# A minibinder against a CopZ zinc binding domain-containing protein

The target was a CopZ zinc binding domain-containing protein from unclassified Acidobacteriota, or possibly one domain of it.

Target sequence: MSDCCKVESGEAGSPTHCPECGRSGREVERITVKAMLRPQALARLSAPEHRFCATASCPVVYFGRGEVFRRADVLVPVFQKEPSGNRTVCYCFAVTEEDVRREVGASGRATSADRITELVKAGRCACEVRNPQGSCCLGNIALVAKSAAAEATAV

Starting binder sequence: PPFSDEDFEEFAEEVAEAGSAEEMVEAIQEFLEALREAFEDDEESPESRREIRFYEIRLEHFVEEAGEDPEDMDSESIVAVVLRILEV

Predicted structure:
């Protein structure tokens, strides 16, 4: 029996676009939202599904049917929402933008990414409960490393 | 031994029976130490380590906020938050 025709009228699917900025959000697991929300915001959690708003200029972090959670509702700084400089890039292993830039300057690459890759393979990463975006930090490290490399060549 | 549902149930009881917000925070801090030790235990499965890390993160941040303004959080609020966290 197909679940695509379920009779949940009046409870249509969760919004896919951020109510504040209008951009499409990425699905995020409920365990991530539960892990990241401050206690008072956690008490308000009621929607079954949420998406993550990655838009840097938008204060919304998570949105679902009838609810929005903003930067102030989240326990940790959100990489996508914070100004560049010394943001946390990998929450599992406490890697910052400064760490990545230093590594790129010293060796031409983000050596932290190699270590993190091995730790992920070993099952030592819990991105679903540590990273506000609910997914691996290696993409964010790659972005910072690319920027750091471009800055080095622009001198 | 590896962490089990029994350990979490015992913790929830300790928090609920604590006589003050300060005692509740102390119980949480003791449990955090146990979670950190359990995470490094080779006997823990990958799935168990993920759960241990989840509870560690939630409780760690909660303690940090409580330590800043403990008088802003009453005992009933602390118990409610802990129980909601444990109901993942």
């Amino acid at each position: 029996m197909s679940d695509c025709c379920k009779v949940e009228s009046g409870e249509a699917g969760s919004p896919t676009h951020c109510p504040e900025c209008g951009r499409s959000g990425r699905e995020v697991e409920r365990i991530t939202v539960k892990a990241m929300l401050r206690p008072q915001a956690l008490a308000r959690l009621s929607a079954p599904e949420h998406r993550f708003c990655a838009t840097a200029s938008c204060p919304v972090v998570y949105f679902g049917r009838g609810e929005v959670f903003r930067r102030a509702d989240v326990l940790v700084p959100v990489f996508q929402k914070e100004p560049s400089g010394n943001r946390t890039v990998c929450y599992c292993f406490a890697v910052t933008e400064e760490d990545v830039r230093r590594e790129v300057g010293a060796s031409g690459r983000a050596t932290s990414a190699d270590r993190i890759t091995e730790l992920v393979k070993a099952g030592r990463c819990a991105c679903e409960v540590r990273n506000p975006q609910g997914s691996c930090c290696l993409g964010n490290i790659a972005l910072v490393a690319k920027s750091a490399a471009a800055e080095a060549t622009a001198v | 031994p590896p962490f089990s549902d029994e350990d979490f149930e015992e913790f929830a009881e300790e928090v609920a029976e604590a006589g003050s917000a300060e005692e509740m925070v102390e119980a949480i801090q003791e449990f955090l130490e146990a979670l950190r030790e359990a995470f490094e235990d080779d006997e823990e499965s990958p799935e168990s380590r993920r759960e241990i890390r989840f509870y560690e993160i939630r409780l760690e941040h909660f303690v940090e906020e409580a330590g800043e303004d403990p008088e802003d959080m009453d005992s009933e609020s602390i118990v409610a938050v802990v129980l909601r966290i444990l109901e993942v």

All structures and binding outcomes described here were predicted by computation, and none was measured.

## Along binder helix 4

The first candidate, the R84->L variant, was predicted to bind the target far better than the starting design. With arginine at this position in helix 4, the binder could not be placed on the target with any confidence. With leucine it settled, and L84 lay against the target's P39, L42 and A43. These residues form a small nonpolar patch, which probably suited a compact hydrocarbon side chain much better than a long, charged one that is costly to take out of water. This candidate became the working design.

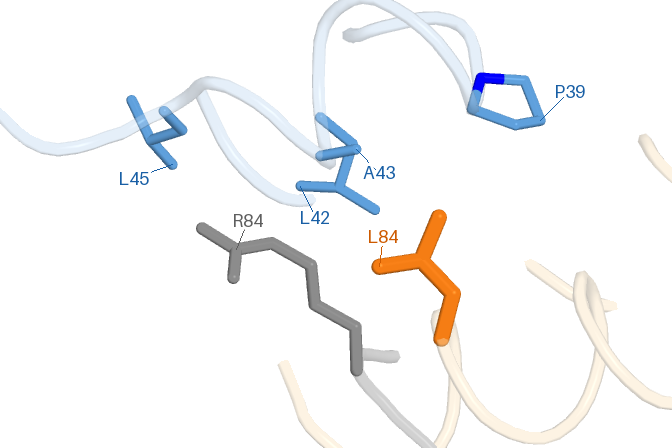
R84->L beside target P39, L42, A43 and L45, with the old side chain in gray, the new one in orange and target residues in blue. Each close-up shows one of several predicted models, with close polar atoms joined by dashes; only those that persist from model to model count as bonds in the text.

Next came V81->Y, about a turn earlier in the same helix: essentially no change in predicted binding. Valine had only grazed the target's P39, whereas tyrosine rested properly against it. Elsewhere, the binder's R53 moved away from the like charge of target R130, gaining a salt bridge to E128 and hydrogen bonds to the backbone of G123 and C125. Both R53 and its binder neighbor F54, however, came off target V129. The gains and losses may have canceled, and the working design kept its valine.

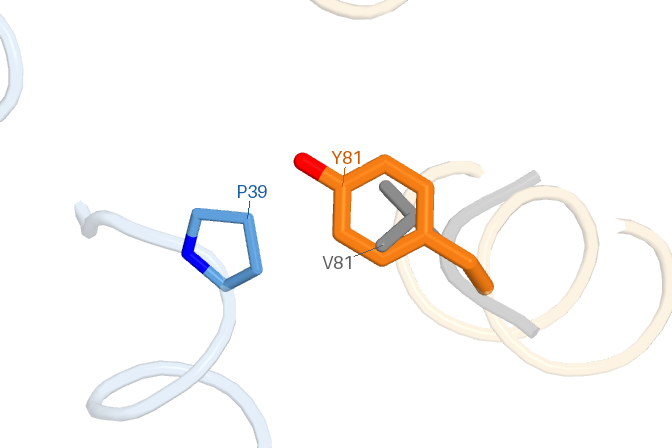
V81->Y on the binder, next to target P39.

## Helix 3 and position 84

Binding was modeled for R58->G, in helix 3, and the replacement hurt it badly. Arginine had lain against the target's A35 and hydrogen-bonded to the backbone of K34, A35 and L37. With glycine, no reliable bound arrangement emerged. A target helix ends in that stretch, and the carbonyls left exposed at a helix end are natural partners for arginine. Glycine could offer them no side chain and may also have loosened helix 3.

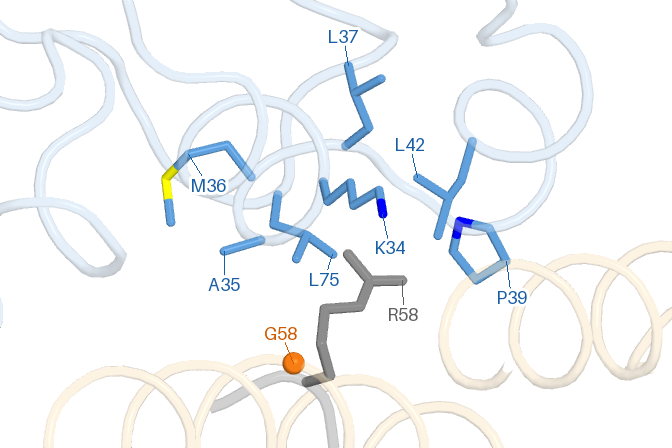
R58->G with the surrounding target residues, including K34, A35, M36 and L37.

The E60->P form of the binder was predicted to grip the target far less tightly than the working design. E60, also in helix 3, had formed a salt bridge with target R130, and the proline candidate had no well-defined position on the target. Proline removed the negative charge, and it also lacks the amide hydrogen needed within a helix, so distortion of the backbone may have added to the damage.

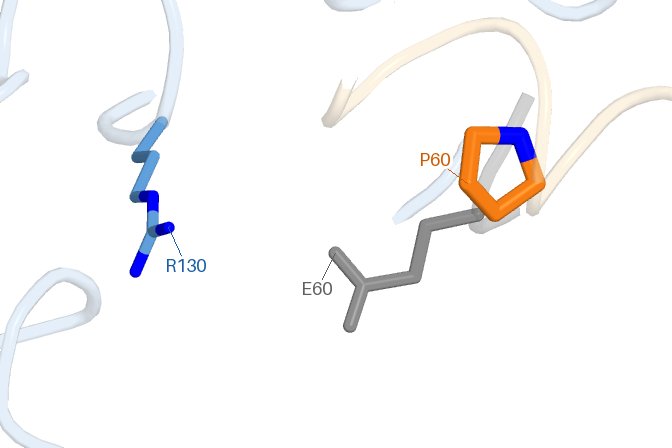
E60->P on the binder, opposite target R130.

With L84->A, back in helix 4, the computed association seemed to deteriorate. Leucine had covered the target's P39, L42 and A43, while alanine left the binder's placement uncertain. Since alanine removed the original arginine's charge just as well, the earlier gain probably also depended on a side chain large enough to reach the patch. L84 stayed.

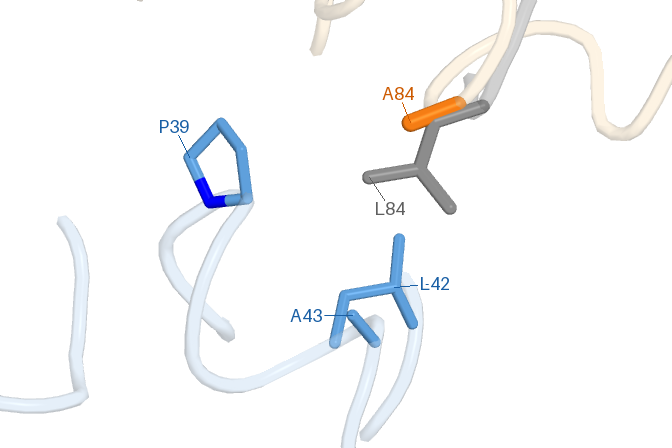
L84->A beside target P39, L42 and A43.

A variant combining Q29->E in helix 2 with R58->S in helix 3 bound far worse in the prediction. The binder's Q29 had made no lasting contact with the target, whereas R58 had held the target backbone around A35. The doubly changed binder found no convincing way to dock. Serine can donate a hydrogen bond but has little of arginine's reach, so the loss of R58 was the likelier cause, in line with the glycine result. The two replacements were not separated, however, and neither was kept.

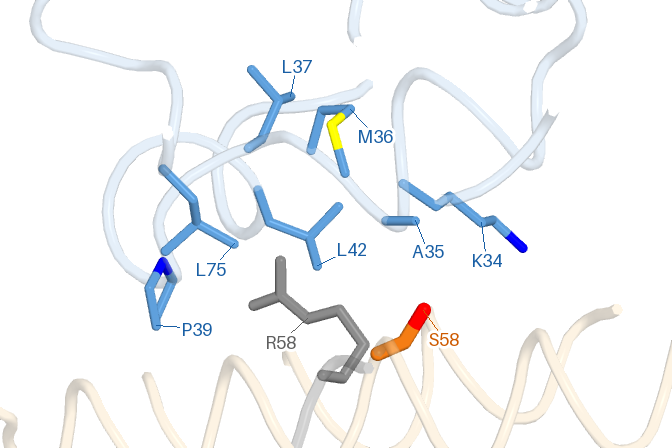
R58->S near target residues including K34, A35, M36 and L37.

Then L84->I, in helix 4: a worse binder by prediction. Unlike leucine, isoleucine kept no consistent contact with target P39, L42 or A43, and the backbone of the binder's V88 lost its hydrogen bond to target K34. The two side chains are isomers, but isoleucine branches closer to the backbone. Shape therefore appeared to matter at this patch, along with size and hydrophobicity.

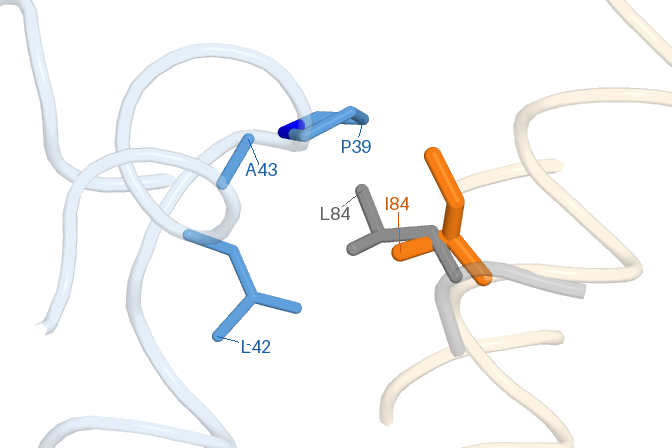
L84->I with target P39, L42 and A43.

## The charged positions of helix 3

When binding was computed for E65->R, the replacement hurt it severely. Glutamate had formed a salt bridge with the target's R38, and after the charge reversal the complex could no longer be modeled with confidence. Repulsion between the two arginines was a reasonable explanation, although this candidate could not distinguish that from simple loss of the bridge.

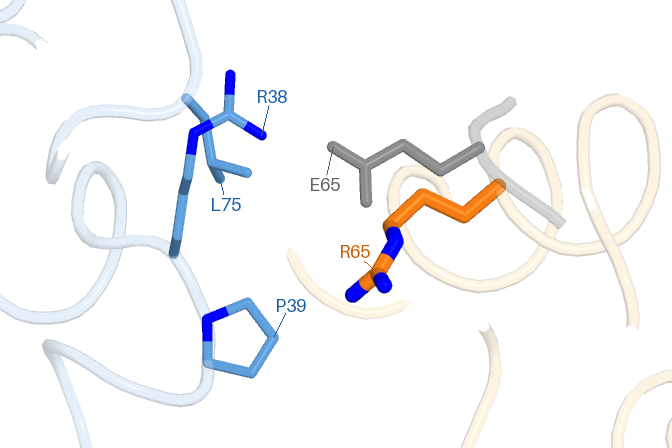
E65->R near target R38, P39 and L75.

The R50->A form was expected to hold the target far less tightly. Toward the other end of helix 3, R50 had paired with target E29 and leaned on I31 and E128. The alanine candidate had no dependable binding position. Arginine probably suited this spot by offering both a positive tip for the acidic surroundings and a hydrocarbon stem for packing, and a methyl group could replace neither.

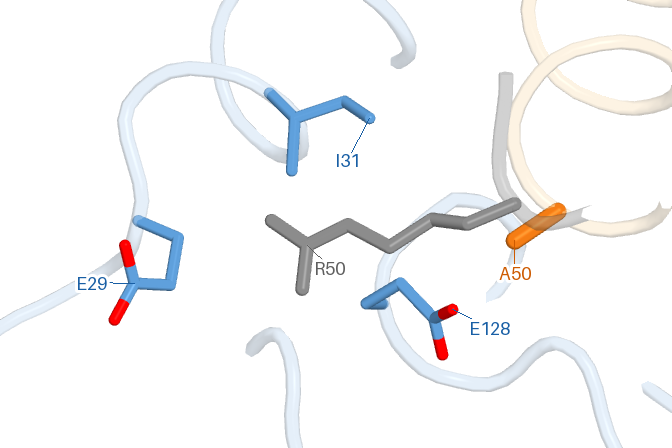
R50->A among target E29, I31 and E128.

With E60->Q, the modeled association appeared to weaken. The salt bridge to target R130 disappeared, glutamine made no persistent contact in its place, and the binder's L84 slipped off target P39. Glutamine is close to glutamate in size and is comfortable in a helix, so this result pointed to the charge itself. The heavier penalty for proline fitted an additional cost to the backbone. The working design still carried only R84->L.

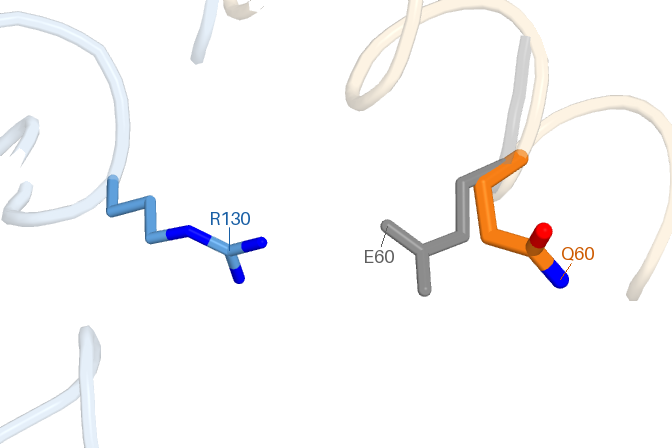
E60->Q shown with target R130.

## The C-terminus and the face of helix 3

The V88->W variant, changed in the loop at the binder's C-terminus, was predicted to bind worse. Valine had nestled against target K34 and L42 while its backbone hydrogen-bonded to K34. Tryptophan made no stable contact, perhaps because its ring system was too bulky for that space. The binder's R49 picked up a contact with target R124, but R58 lost its hydrogen bond to the backbone of target A35. Valine was retained.

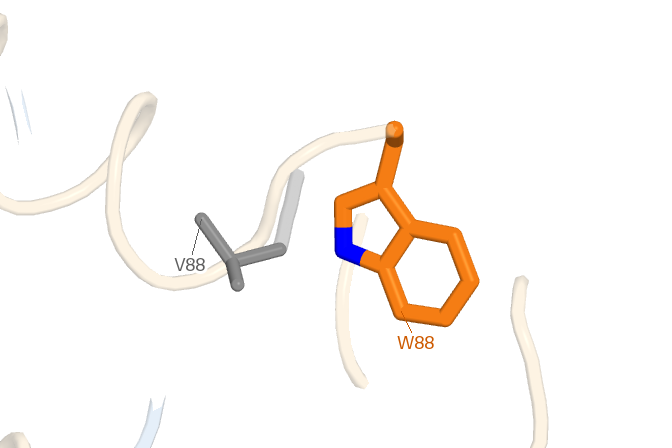
V88->W, with the old binder laid onto the new pose and no target residue near enough to draw.

F54->W together with E65->N, both in helix 3, gave a far worse predicted binder. F54 had sat among target I31, K34, A35 and V129, and E65 had paired with target R38. With both changed, no trustworthy complex emerged. Tryptophan may have crowded a site that fitted phenylalanine, and neutral asparagine could not keep a salt bridge, but the loss could not be assigned to either alone.

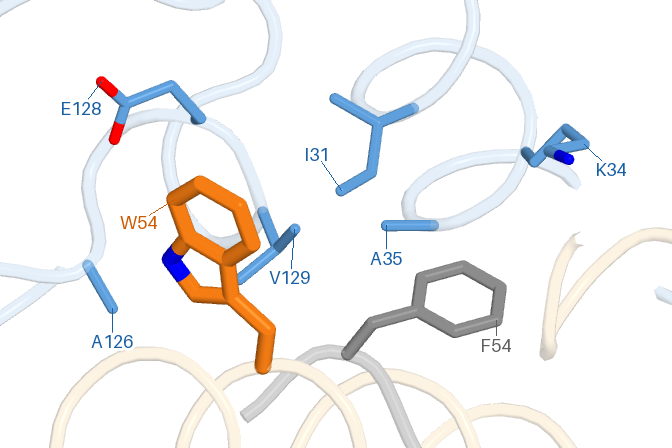
F54->W with target I31, K34, A35, A126, E128 and V129.

Binding was evaluated for R53->Y, in helix 3, which hurt it in the prediction. Arginine had contacted target A126 and V129 while lying near the positive charge of R130. Tyrosine removed that apparent repulsion but kept only the contact with A126. Farther away, binder L84 left target P39, and binder V88 lost its backbone hydrogen bond to target K34. The rigid ring may have shifted the binder's seating enough to outweigh any electrostatic relief.

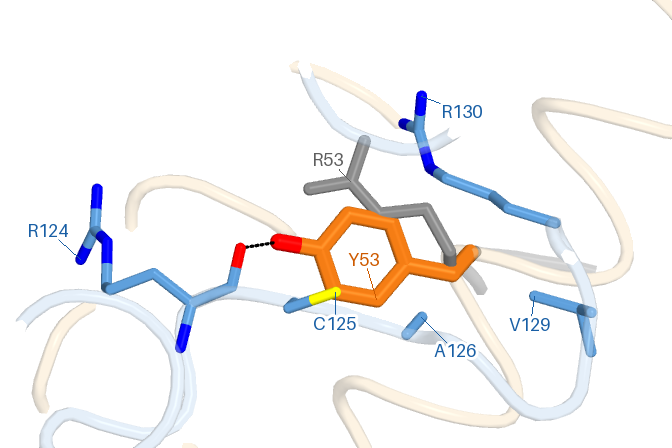
R53->Y beside target R124, C125, A126, V129 and R130.

The H61->R form, altered farther along helix 3, gripped the target less tightly as modeled. Arginine preserved histidine's contact with target L75 and added a hydrogen bond to the backbone of A35. At the same time, binder R58 lost its own bond to A35, and binder L84 lost contact with target P39. The new arginine seemed to compete for a partner that was already engaged, and H61 stayed in the working design.

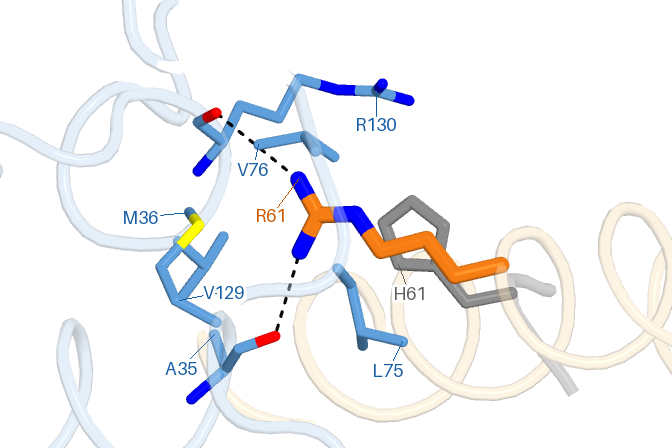
H61->R near target A35, M36, L75, V76, V129 and R130.

## In and around the contact surface

With F62->L, in helix 3, the predicted association seemed to improve. Neither phenylalanine nor leucine touched the target consistently, and the binder's R53 and F54 actually lost their packing against target V129. The contacts did not explain the gain, though a change in the binder's internal packing was one possibility. F62->L joined R84->L in the working design.

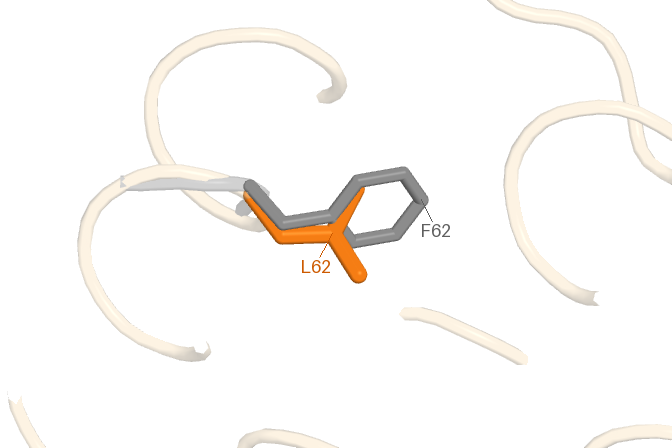
F62->L, with no target residue close enough to be shown.

The variant carrying F39->Y in helix 2 and L84->N in helix 4 was predicted to bind far worse than this new working design. The binder's F39 had just brushed target R124, and tyrosine made no regular contact. N84 still touched target L42 and formed a backbone hydrogen bond to K34, but it gave up P39 and A43.

Elsewhere, binder F54 regained target V129, and binder E87 formed a salt bridge with target R30. Against that, binder R50 lost a salt bridge it had been making with target E128, and binder R58 and V88 lost their hydrogen bonds to target K34. A polar amide on the nonpolar patch was a plausible cause, given the other results at position 84, but a contribution from F39->Y could not be excluded. Neither was carried forward.

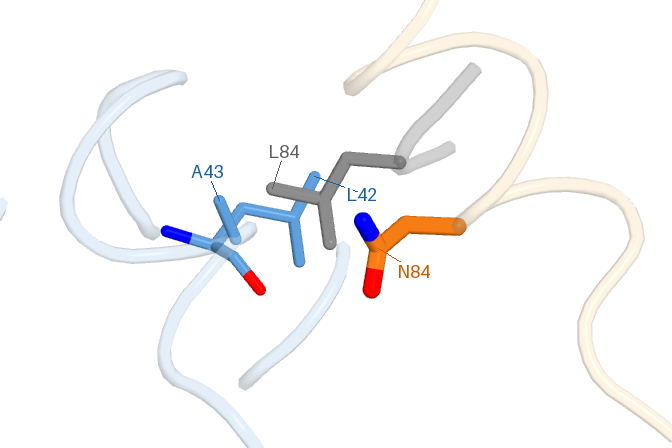
L84->N beside target L42 and A43, with the old binder laid onto the new pose.

D41->T in helix 2, with I57->V in helix 3: a better binder by prediction. Binder position 41 had no sustained target contact before or after, and valine at 57 lay against target V129 and R130 just as isoleucine had. The contacts thus offered no explanation. The smaller side chain may have fitted more comfortably, or threonine may have acted within the binder, but neither was tested alone. Both entered the working design.

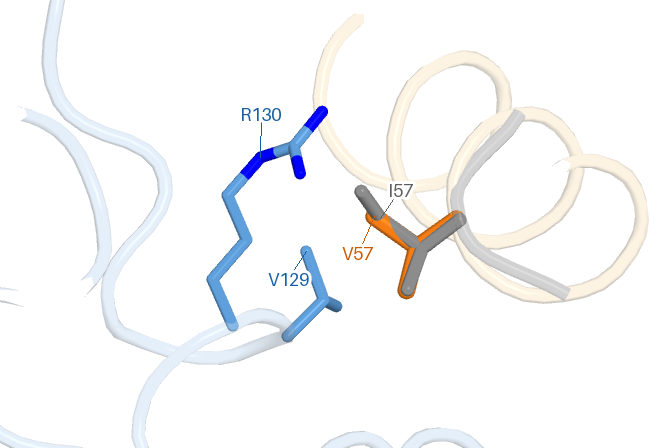
I57->V next to target V129 and R130.

## The interface as a whole

The best design carried D41->T, I57->V, F62->L and R84->L. It was predicted to bind far better than the start, and its interface was modeled with confidence.

Final binder sequence: PPFSDEDFEEFAEEVAEAGSAEEMVEAIQEFLEALREAFETDEESPESRREIRFYEVRLEHLVEEAGEDPEDMDSESIVAVVLLILEV

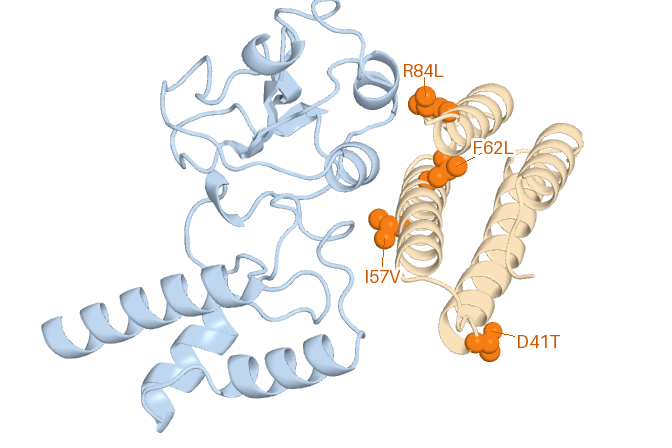
The whole final complex, with the target in pale blue, the binder in pale orange and side chains that differ from the start as orange spheres.

The predictions favored a binder whose helix 3 carried most of the interface and complemented the target's polar groups. That meant arginine at 50 for target E29 and E128, arginine at 58 for the target backbone at K34, A35 and L37, and glutamate at 60 for target R130, which the untested binder E56 also engaged. Between these, binder F54 lay among target I31, K34, A35 and V129, while binder R53, V57 and H61 met target A126, V129 and L75, respectively. Glutamate was also preferred to arginine at 65, although its salt bridge was not among the final contacts.

On helix 4, the predictions favored leucine at 84 for the target's P39, L42 and A43 patch, with binder V81 alongside and a small nonpolar residue, V88, at the chain's end. Position 81 tolerated tyrosine without benefit. The changes to avoid, by the same predictions, were shortening R50 or R58, neutralizing E60 or putting proline there, and placing tyrosine at 53, arginine at 61 or tryptophan at 88. At position 84, every alternative to leucine that was tried came with weaker predicted binding, even its isomer isoleucine.